# Designing a minibinder against an OmpA family protein

A threonine near the start of a helix sits in the middle of this site, flanked by glycine-containing loops and several arginines. The target is an OmpA family protein from Lampropedia aestuarii, and the binder is a helical minibinder of 63 residues. Every structure and outcome here comes from prediction, and none from experiment.

Target sequence: MVKMYKLFAVAGMSLSLCACALFEQKPQEAAVAEEVVQTSAVDWQSQIPPSEKYSVVRTDRGLTIRSDAAATFRVGRADLLEQSAGFFDEVAVILNETVPADKQILIAGHTDNVGAKSTNVRLSLKRAEAVMAALSSRGVDASRMQAKGFGFDEPIADNRTKEGQALNRRVEITILGQKASPQCRCMAFE

Starting binder: MPVYSAADYARLDYLDESEFLRLYDAMLASWRERNGRDADPESASEQDRDDFDDYVDRMKALA

Predicted starting complex, target first:
Amino acid sequence: MVKMYKLFAVAGMSLSLCACALFEQKPQEAAVAEEVVQTSAVDWQSQIPPSEKYSVVRTDRGLTIRSDAAATFRVGRADLLEQSAGFFDEVAVILNETVPADKQILIAGHTDNVGAKSTNVRLSLKRAEAVMAALSSRGVDASRMQAKGFGFDEPIADNRTKEGQALNRRVEITILGQKASPQCRCMAFE
Amino acid sequence: MPVYSAADYARLDYLDESEFLRLYDAMLASWRERNGRDADPESASEQDRDDFDDYVDRMKALA
Repeated sequence: MVKMYKLFAVAGMSLSLCACALFEQKPQEAAVAEEVVQTSAVDWQSQIPPSEKYSVVRTDRGLTIRSDAAATFRVGRADLLEQSAGFFDEVAVILNETVPADKQILIAGHTDNVGAKSTNVRLSLKRAEAVMAALSSRGVDASRMQAKGFGFDEPIADNRTKEGQALNRRVEITILGQKASPQCRCMAFE
Repeated sequence: MPVYSAADYARLDYLDESEFLRLYDAMLASWRERNGRDADPESASEQDRDDFDDYVDRMKALA
């Protein structure tokens, strides 16, 4: 087992892409923390407005808009809460007016670690589908969107605490493309 | 396995999500066993789960 991990860690071929990052190890993960994206005036990503209804982070898949499941869905279900309408209004505007129309969008549901795996995969998929339908009803082209349920396979916080579990119960809307690069900025952004 | 009452199903909406899913899986297992199916939630088909979700809604309406 250890030998296989060593060999895959040698994917350090990507490390050589940017010599300027020689001080870093392999920090880009993941399961616990992600960089919060700062707005800049350079490109469409800098034009995403701040909101109390979501956070914006950059992940390995791209720029990601997160909302808590508790603010979005009925407990244990995919039925949308009335209060989530404002979130979908704001996201639909971002996707239609700020994000380039050729960008593909992954809508991902996530759960905490409680319950059967198949129950959580099913719930998270149905939640992602409900989000996709909510955005489609607001004019986001359905051909741009894909829904996926990850169950509890991709935590962002510690499932051993109630606070971590609450953070893991979420929906993520990712504009696919540019992944986070915490060490080097060799113009790979895009 | 326990047989859950309409009041038990109605209580689902008042739980936090972790407790909801724990109880939901137990209820699903009980329901499937009563219908002659394997109680393991990992063996439930999409049709079983759709049918059970309909049953949950009906039981909550009876409470």

The binder meets the target mainly through its second and third helices and the loop between them. Each round mutates the baseline, meaning the best design so far, and is compared with it.

## The second helix and the edges of the site

Round 1 mutates leucine 21 to isoleucine in the binder's second helix, and the design ranks higher. Leucine lies against the target's Leu123, whereas isoleucine rests on Thr119, that central threonine. The two side chains are the same size, so the gain probably comes from shape, with isoleucine branching closer to the backbone. Ile21 enters the baseline.

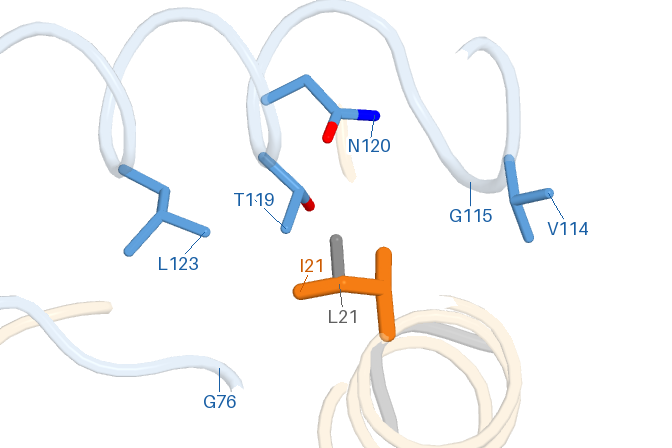
Leucine 21 to isoleucine, with the old side chain in gray, the new one in orange and target residues, including Thr119 and Leu123, in blue. In every panel, a dashed line is a polar contact in that particular model; only those that persist from model to model count as bonds in the text.

Round 2 combines glutamate 42 to asparagine, in the connecting loop, with lysine 60 to glutamine, in the third helix. Together they rank better. Asn42 retains glutamate's hydrogen bonds to the target's Ser118 and to the backbone of Lys117 and Ser118. Lys60 holds a positive charge near the target's Arg74 and Arg77, while neutral Gln60 hydrogen-bonds to Arg77, which also gains a salt bridge from the binder's Asp13. Relief of repulsion is plausible, but neither mutation is tested alone. Both are carried forward.

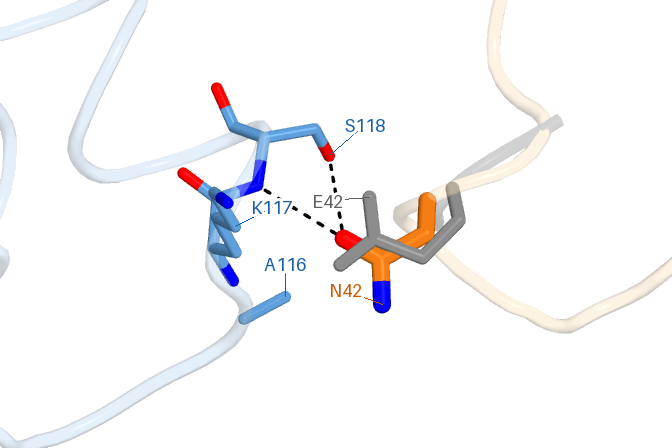
Glutamate 42 to asparagine, beside the target's Ala116, Lys117 and Ser118.

In round 3, phenylalanine 20 to tyrosine leaves the ranking about the same. The phenylalanine ring, on the second helix, covers the target's loop at Val75, Gly76 and Arg77. Tyrosine still covers the first two, but Arg77 loses its contacts with the ring and with the binder's Asp13 and Gln60. The added hydroxyl brings no net benefit, and Phe20 stays.

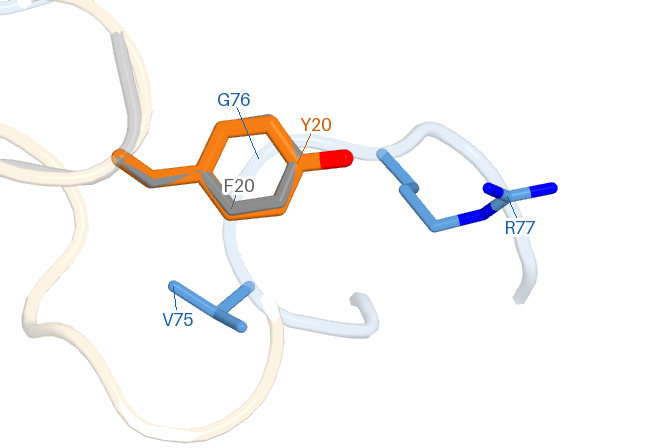
Phenylalanine 20 to tyrosine, with the target's Val75, Gly76 and Arg77.

Round 4 pairs tyrosine 24 to histidine with proline 41 to glutamate, and the result ranks lower. On the second helix, Tyr24 leans on the target's Thr119, which the smaller histidine only grazes. In the loop, Glu41 keeps proline's contact with the target's Ala116 but loses its backbone hydrogen bond to Ser118, and the binder's Asn42 loses its hydrogen bonds too. Proline's rigidity may hold this loop in position, although either mutation could be responsible. Neither is kept.

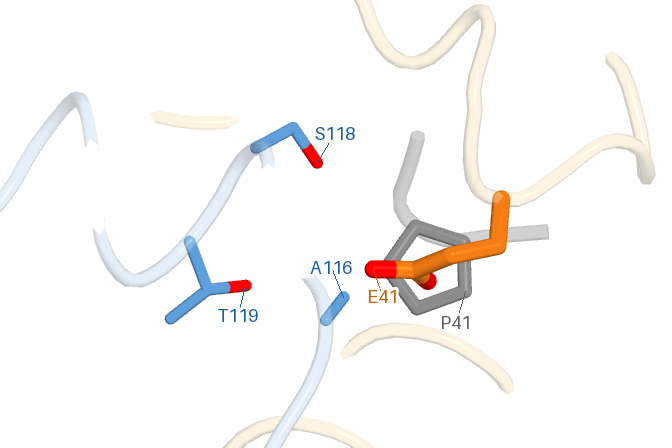
Proline 41 to glutamate, near the target's Ala116, Ser118 and Thr119.

## The second helix against the target's loops

Round 5 makes two mutations, phenylalanine 20 to tyrosine and arginine 22 to leucine, and ranks about level with the baseline. Tyrosine again stays over the target's Val75 and Gly76 while the same contacts with Arg77 disappear. Leu22 touches the target's Val114, just as arginine does. The baseline stands.

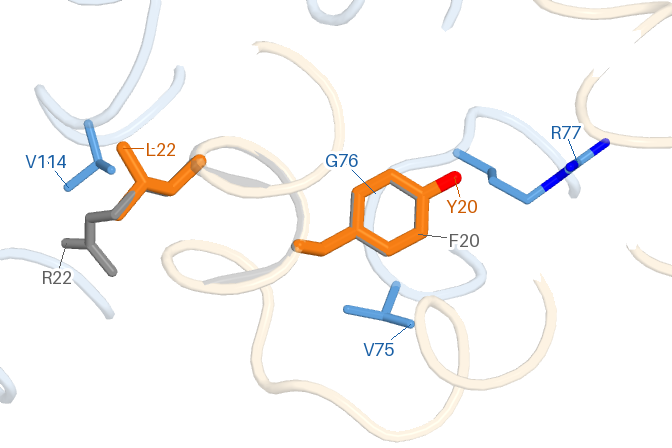
Phenylalanine 20 to tyrosine and arginine 22 to leucine, with the target's Val75, Gly76, Arg77 and Val114.

Round 6 tests arginine 22 to leucine alone, and the ranking hardly moves. Both side chains lie against the target's Val114. Arginine's stem is hydrocarbon, so it can presumably supply the same nonpolar contact as leucine, with its charge contributing little. Arg22 remains.

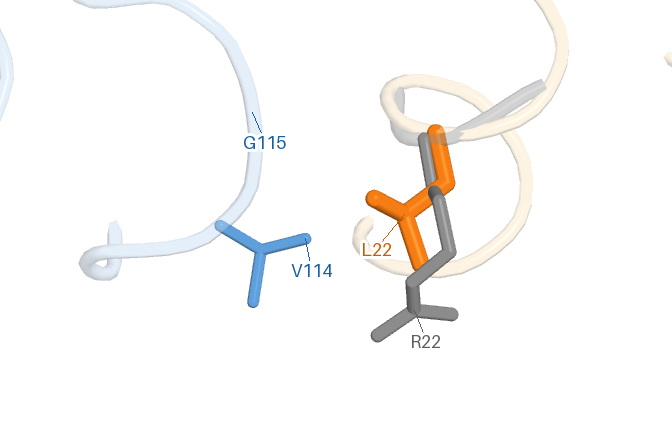
Arginine 22 to leucine, next to the target's Val114 and Gly115.

With phenylalanine 20 to valine in round 7, the design ranks far worse. The ring's contacts with the target's Val75, Gly76 and Arg77 give way to a prediction that cannot place the binder reliably. Glycine has no side chain, so it exposes backbone that a flat ring can cover, and valine may be too short to do so.

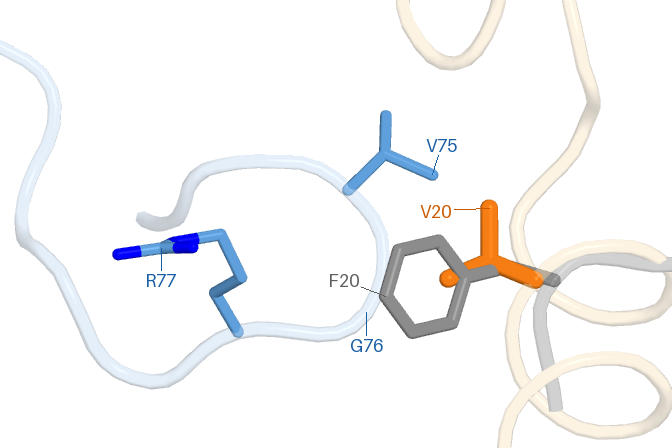
Phenylalanine 20 to valine, shown with the target's Val75, Gly76 and Arg77.

Round 8 tries phenylalanine 20 to isoleucine, which also ranks far lower. Again the binder has no dependable position, so there are no new contacts to interpret. Isoleucine is larger than valine and strongly hydrophobic, suggesting that greasiness alone cannot replace a ring over the target's Gly76.

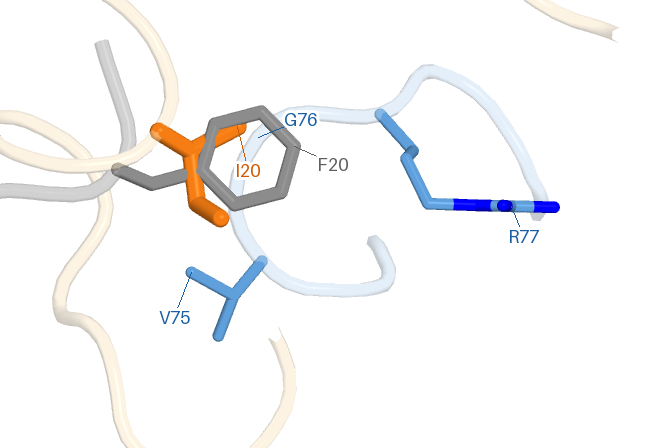
Phenylalanine 20 to isoleucine, alongside the target's Val75, Gly76 and Arg77.

Round 9 changes phenylalanine 20 to glycine and ranks far below the baseline. Gly20 makes no lasting contact with the target, and the binder's Ile21 also comes away from Thr119. Glycine may destabilize the helix, but the simplest reading of all four substitutions is that this position needs an aromatic ring. The baseline keeps Phe20.

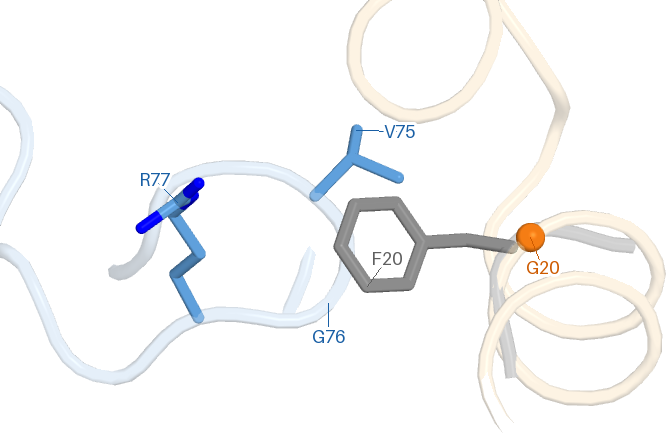
Phenylalanine 20 to glycine, by the target's Val75, Gly76 and Arg77.

In round 10, aspartate 25 to lysine ranks much worse. Asp25, on the second helix, hydrogen-bonds to the backbone of the target's Ala116 and to Thr119, against which it also rests. With lysine, the binder's placement becomes uncertain. A short carboxylate can accept hydrogen bonds from backbone amides and hydroxyls, a role that a long, positive donor probably cannot fill. Asp25 stays.

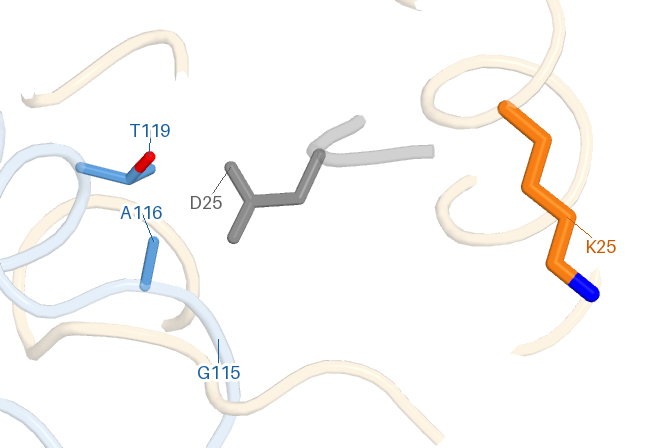
Aspartate 25 to lysine, with the variant overlaid on the earlier design's pose near the target's Gly115, Ala116 and Thr119.

## The target's arginines and their neighbors

Round 11 mutates aspartate 50 to serine in the third helix, with no real change in rank. Aspartate's salt bridge to the target's Arg122 is replaced by a glancing contact, while the binder's Glu46 settles against that arginine. The baseline also offers Arg122 the charges of Glu46 and Asp53, which may make this bridge dispensable. Serine is not adopted.

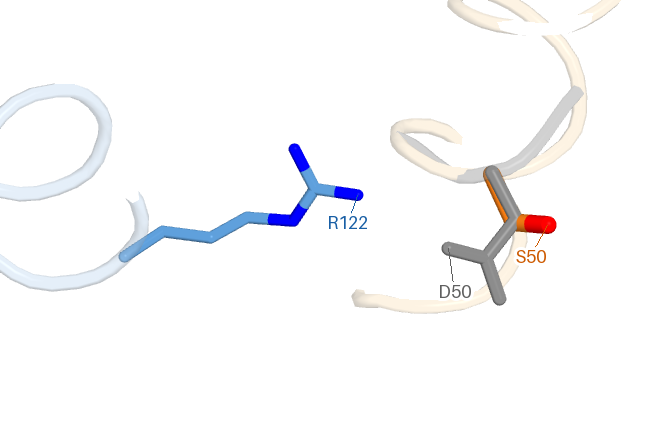
Aspartate 50 to serine, opposite the target's Arg122.

Round 12 joins valine 3 to isoleucine with phenylalanine 20 to tyrosine, and the pair ranks about the same as the baseline. Position 3, in the binder's opening loop, has no consistent target contact with either side chain. Tyr20 repeats its earlier pattern, including the losses at the target's Arg77, and the binder's Asp16 gains a salt bridge to the target's Lys162. Neither mutation is retained.

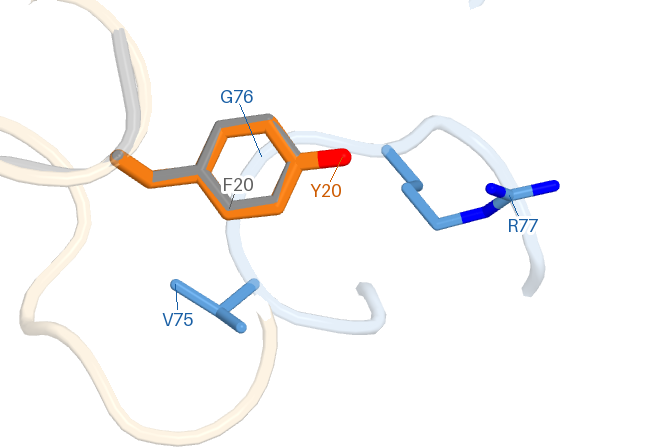
Phenylalanine 20 to tyrosine, drawn with the target's Val75, Gly76 and Arg77.

Round 13 brings glutamate 17 to aspartate together with aspartate 53 to arginine, and the design ranks far lower. On the second helix, Asp17 preserves glutamate's contacts with the target: a hydrogen bond to the Gly76 backbone, a salt bridge to Arg127 and contact with Arg169. On the third, position 53 gives up its salt bridge to Arg122 and puts a positive charge against Arg77, which loses its bridge to the binder's Asp13. Charge reversal is the likelier cause, though shortening residue 17 cannot be excluded. Both are dropped.

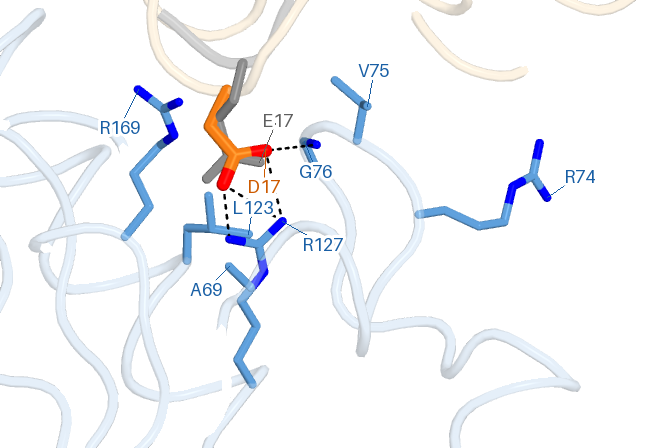
Glutamate 17 to aspartate, among target residues including Gly76, Arg127 and Arg169.

For round 14, leucine 15 to isoleucine accompanies aspartate 50 to glutamate, and the rank holds steady. Either side chain at binder loop position 15 merely brushes the target's Val75. Glu50 keeps the charge but loses the salt bridge to the target's Arg122, and the binder's Glu46 again moves against that arginine. As with serine, the bridge seems expendable. The baseline is unchanged.

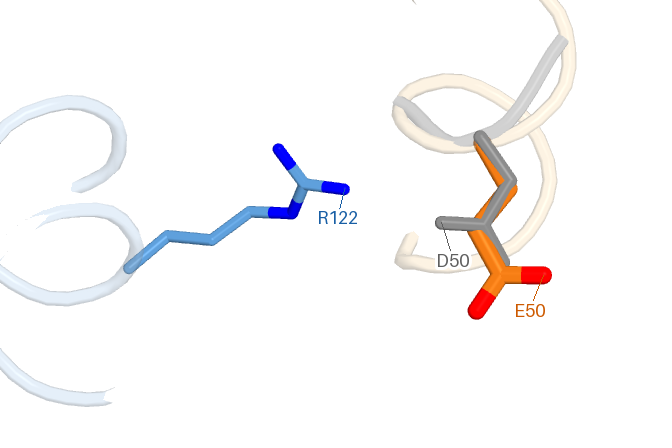
Aspartate 50 to glutamate, facing the target's Arg122.

## Around the central threonine

Round 15 mutates isoleucine 21 to histidine, which ranks far worse. In place of isoleucine's contact with the target's Thr119, histidine touches Val114 and Leu123 and hydrogen-bonds to Asn120 and the Val114 backbone. These new contacts do not explain the drop. Burying a polar ring may cost more than its hydrogen bonds repay. Ile21 stays.

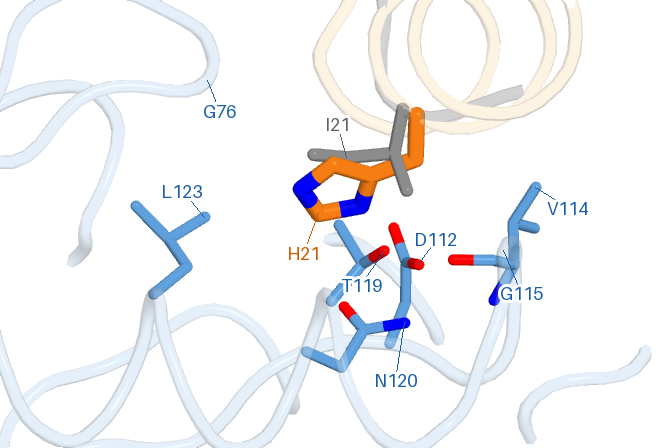
Isoleucine 21 to histidine, surrounded by target residues including Val114, Thr119, Asn120 and Leu123.

Round 16 combines arginine 22 to tyrosine with arginine 49 to serine, and ranks lower. Tyr22 only skims the target's Val114. Arg49, on the third helix, hydrogen-bonds to the target's Ser118 and Thr119 and lies along Thr119 and Arg122, but serine keeps only the Arg122 contact. A new salt bridge from the binder's Asp16 to the target's Lys162 does not compensate. Lost reach at position 49 is a reasonable explanation, but Tyr22 may contribute, since leucine's tolerance there says little about a ring. Both are discarded.

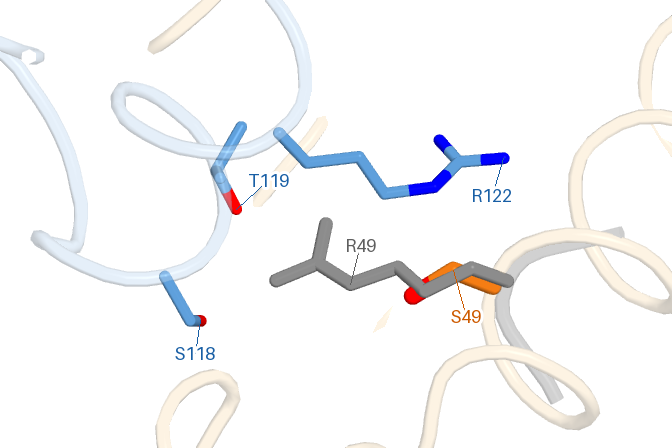
Arginine 49 to serine, near the target's Ser118, Thr119 and Arg122.

## What this target wants

The best design overall is the baseline from round 2, carrying Ile21, Asn42 and Gln60. It ranks higher than the starting binder, and its interface is predicted with confidence.

Final binder: MPVYSAADYARLDYLDESEFIRLYDAMLASWRERNGRDADPNSASEQDRDDFDDYVDRMQALA

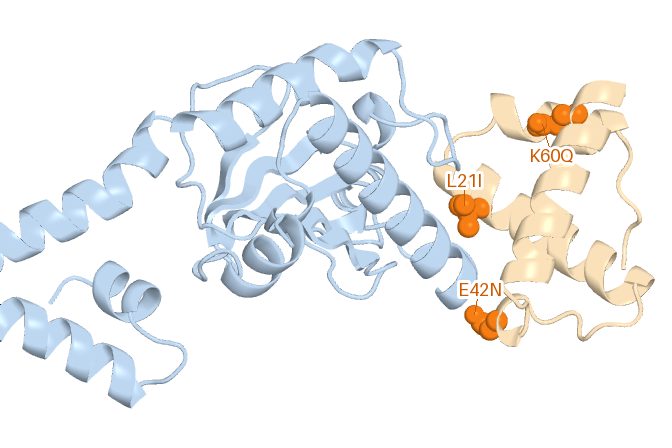
The whole final complex, with the target in pale blue, the binder in pale orange and the side chains that differ from the start as orange spheres.

The predictions favor three features on the binder's second helix: an aromatic ring at position 20 over the target's Gly76 loop, isoleucine at 21 against Thr119, and aspartate at 25 bonding to Ala116 and Thr119. They also support keeping the binder's Tyr24, Pro41 and Arg49 around the start of that target helix, though this evidence comes from paired mutations.

Toward the target's arginines, the modelled preference is for acidic or neutral polar side chains, such as Glu17, Asp53 and Gln60, again judged only in pairs. Binder position 50 tolerates serine or glutamate, and position 22 tolerates leucine. For stronger predicted binding, avoid small or aliphatic residues at 20, histidine at 21, lysine at 25 and, probably, positive charges near the target's Arg77.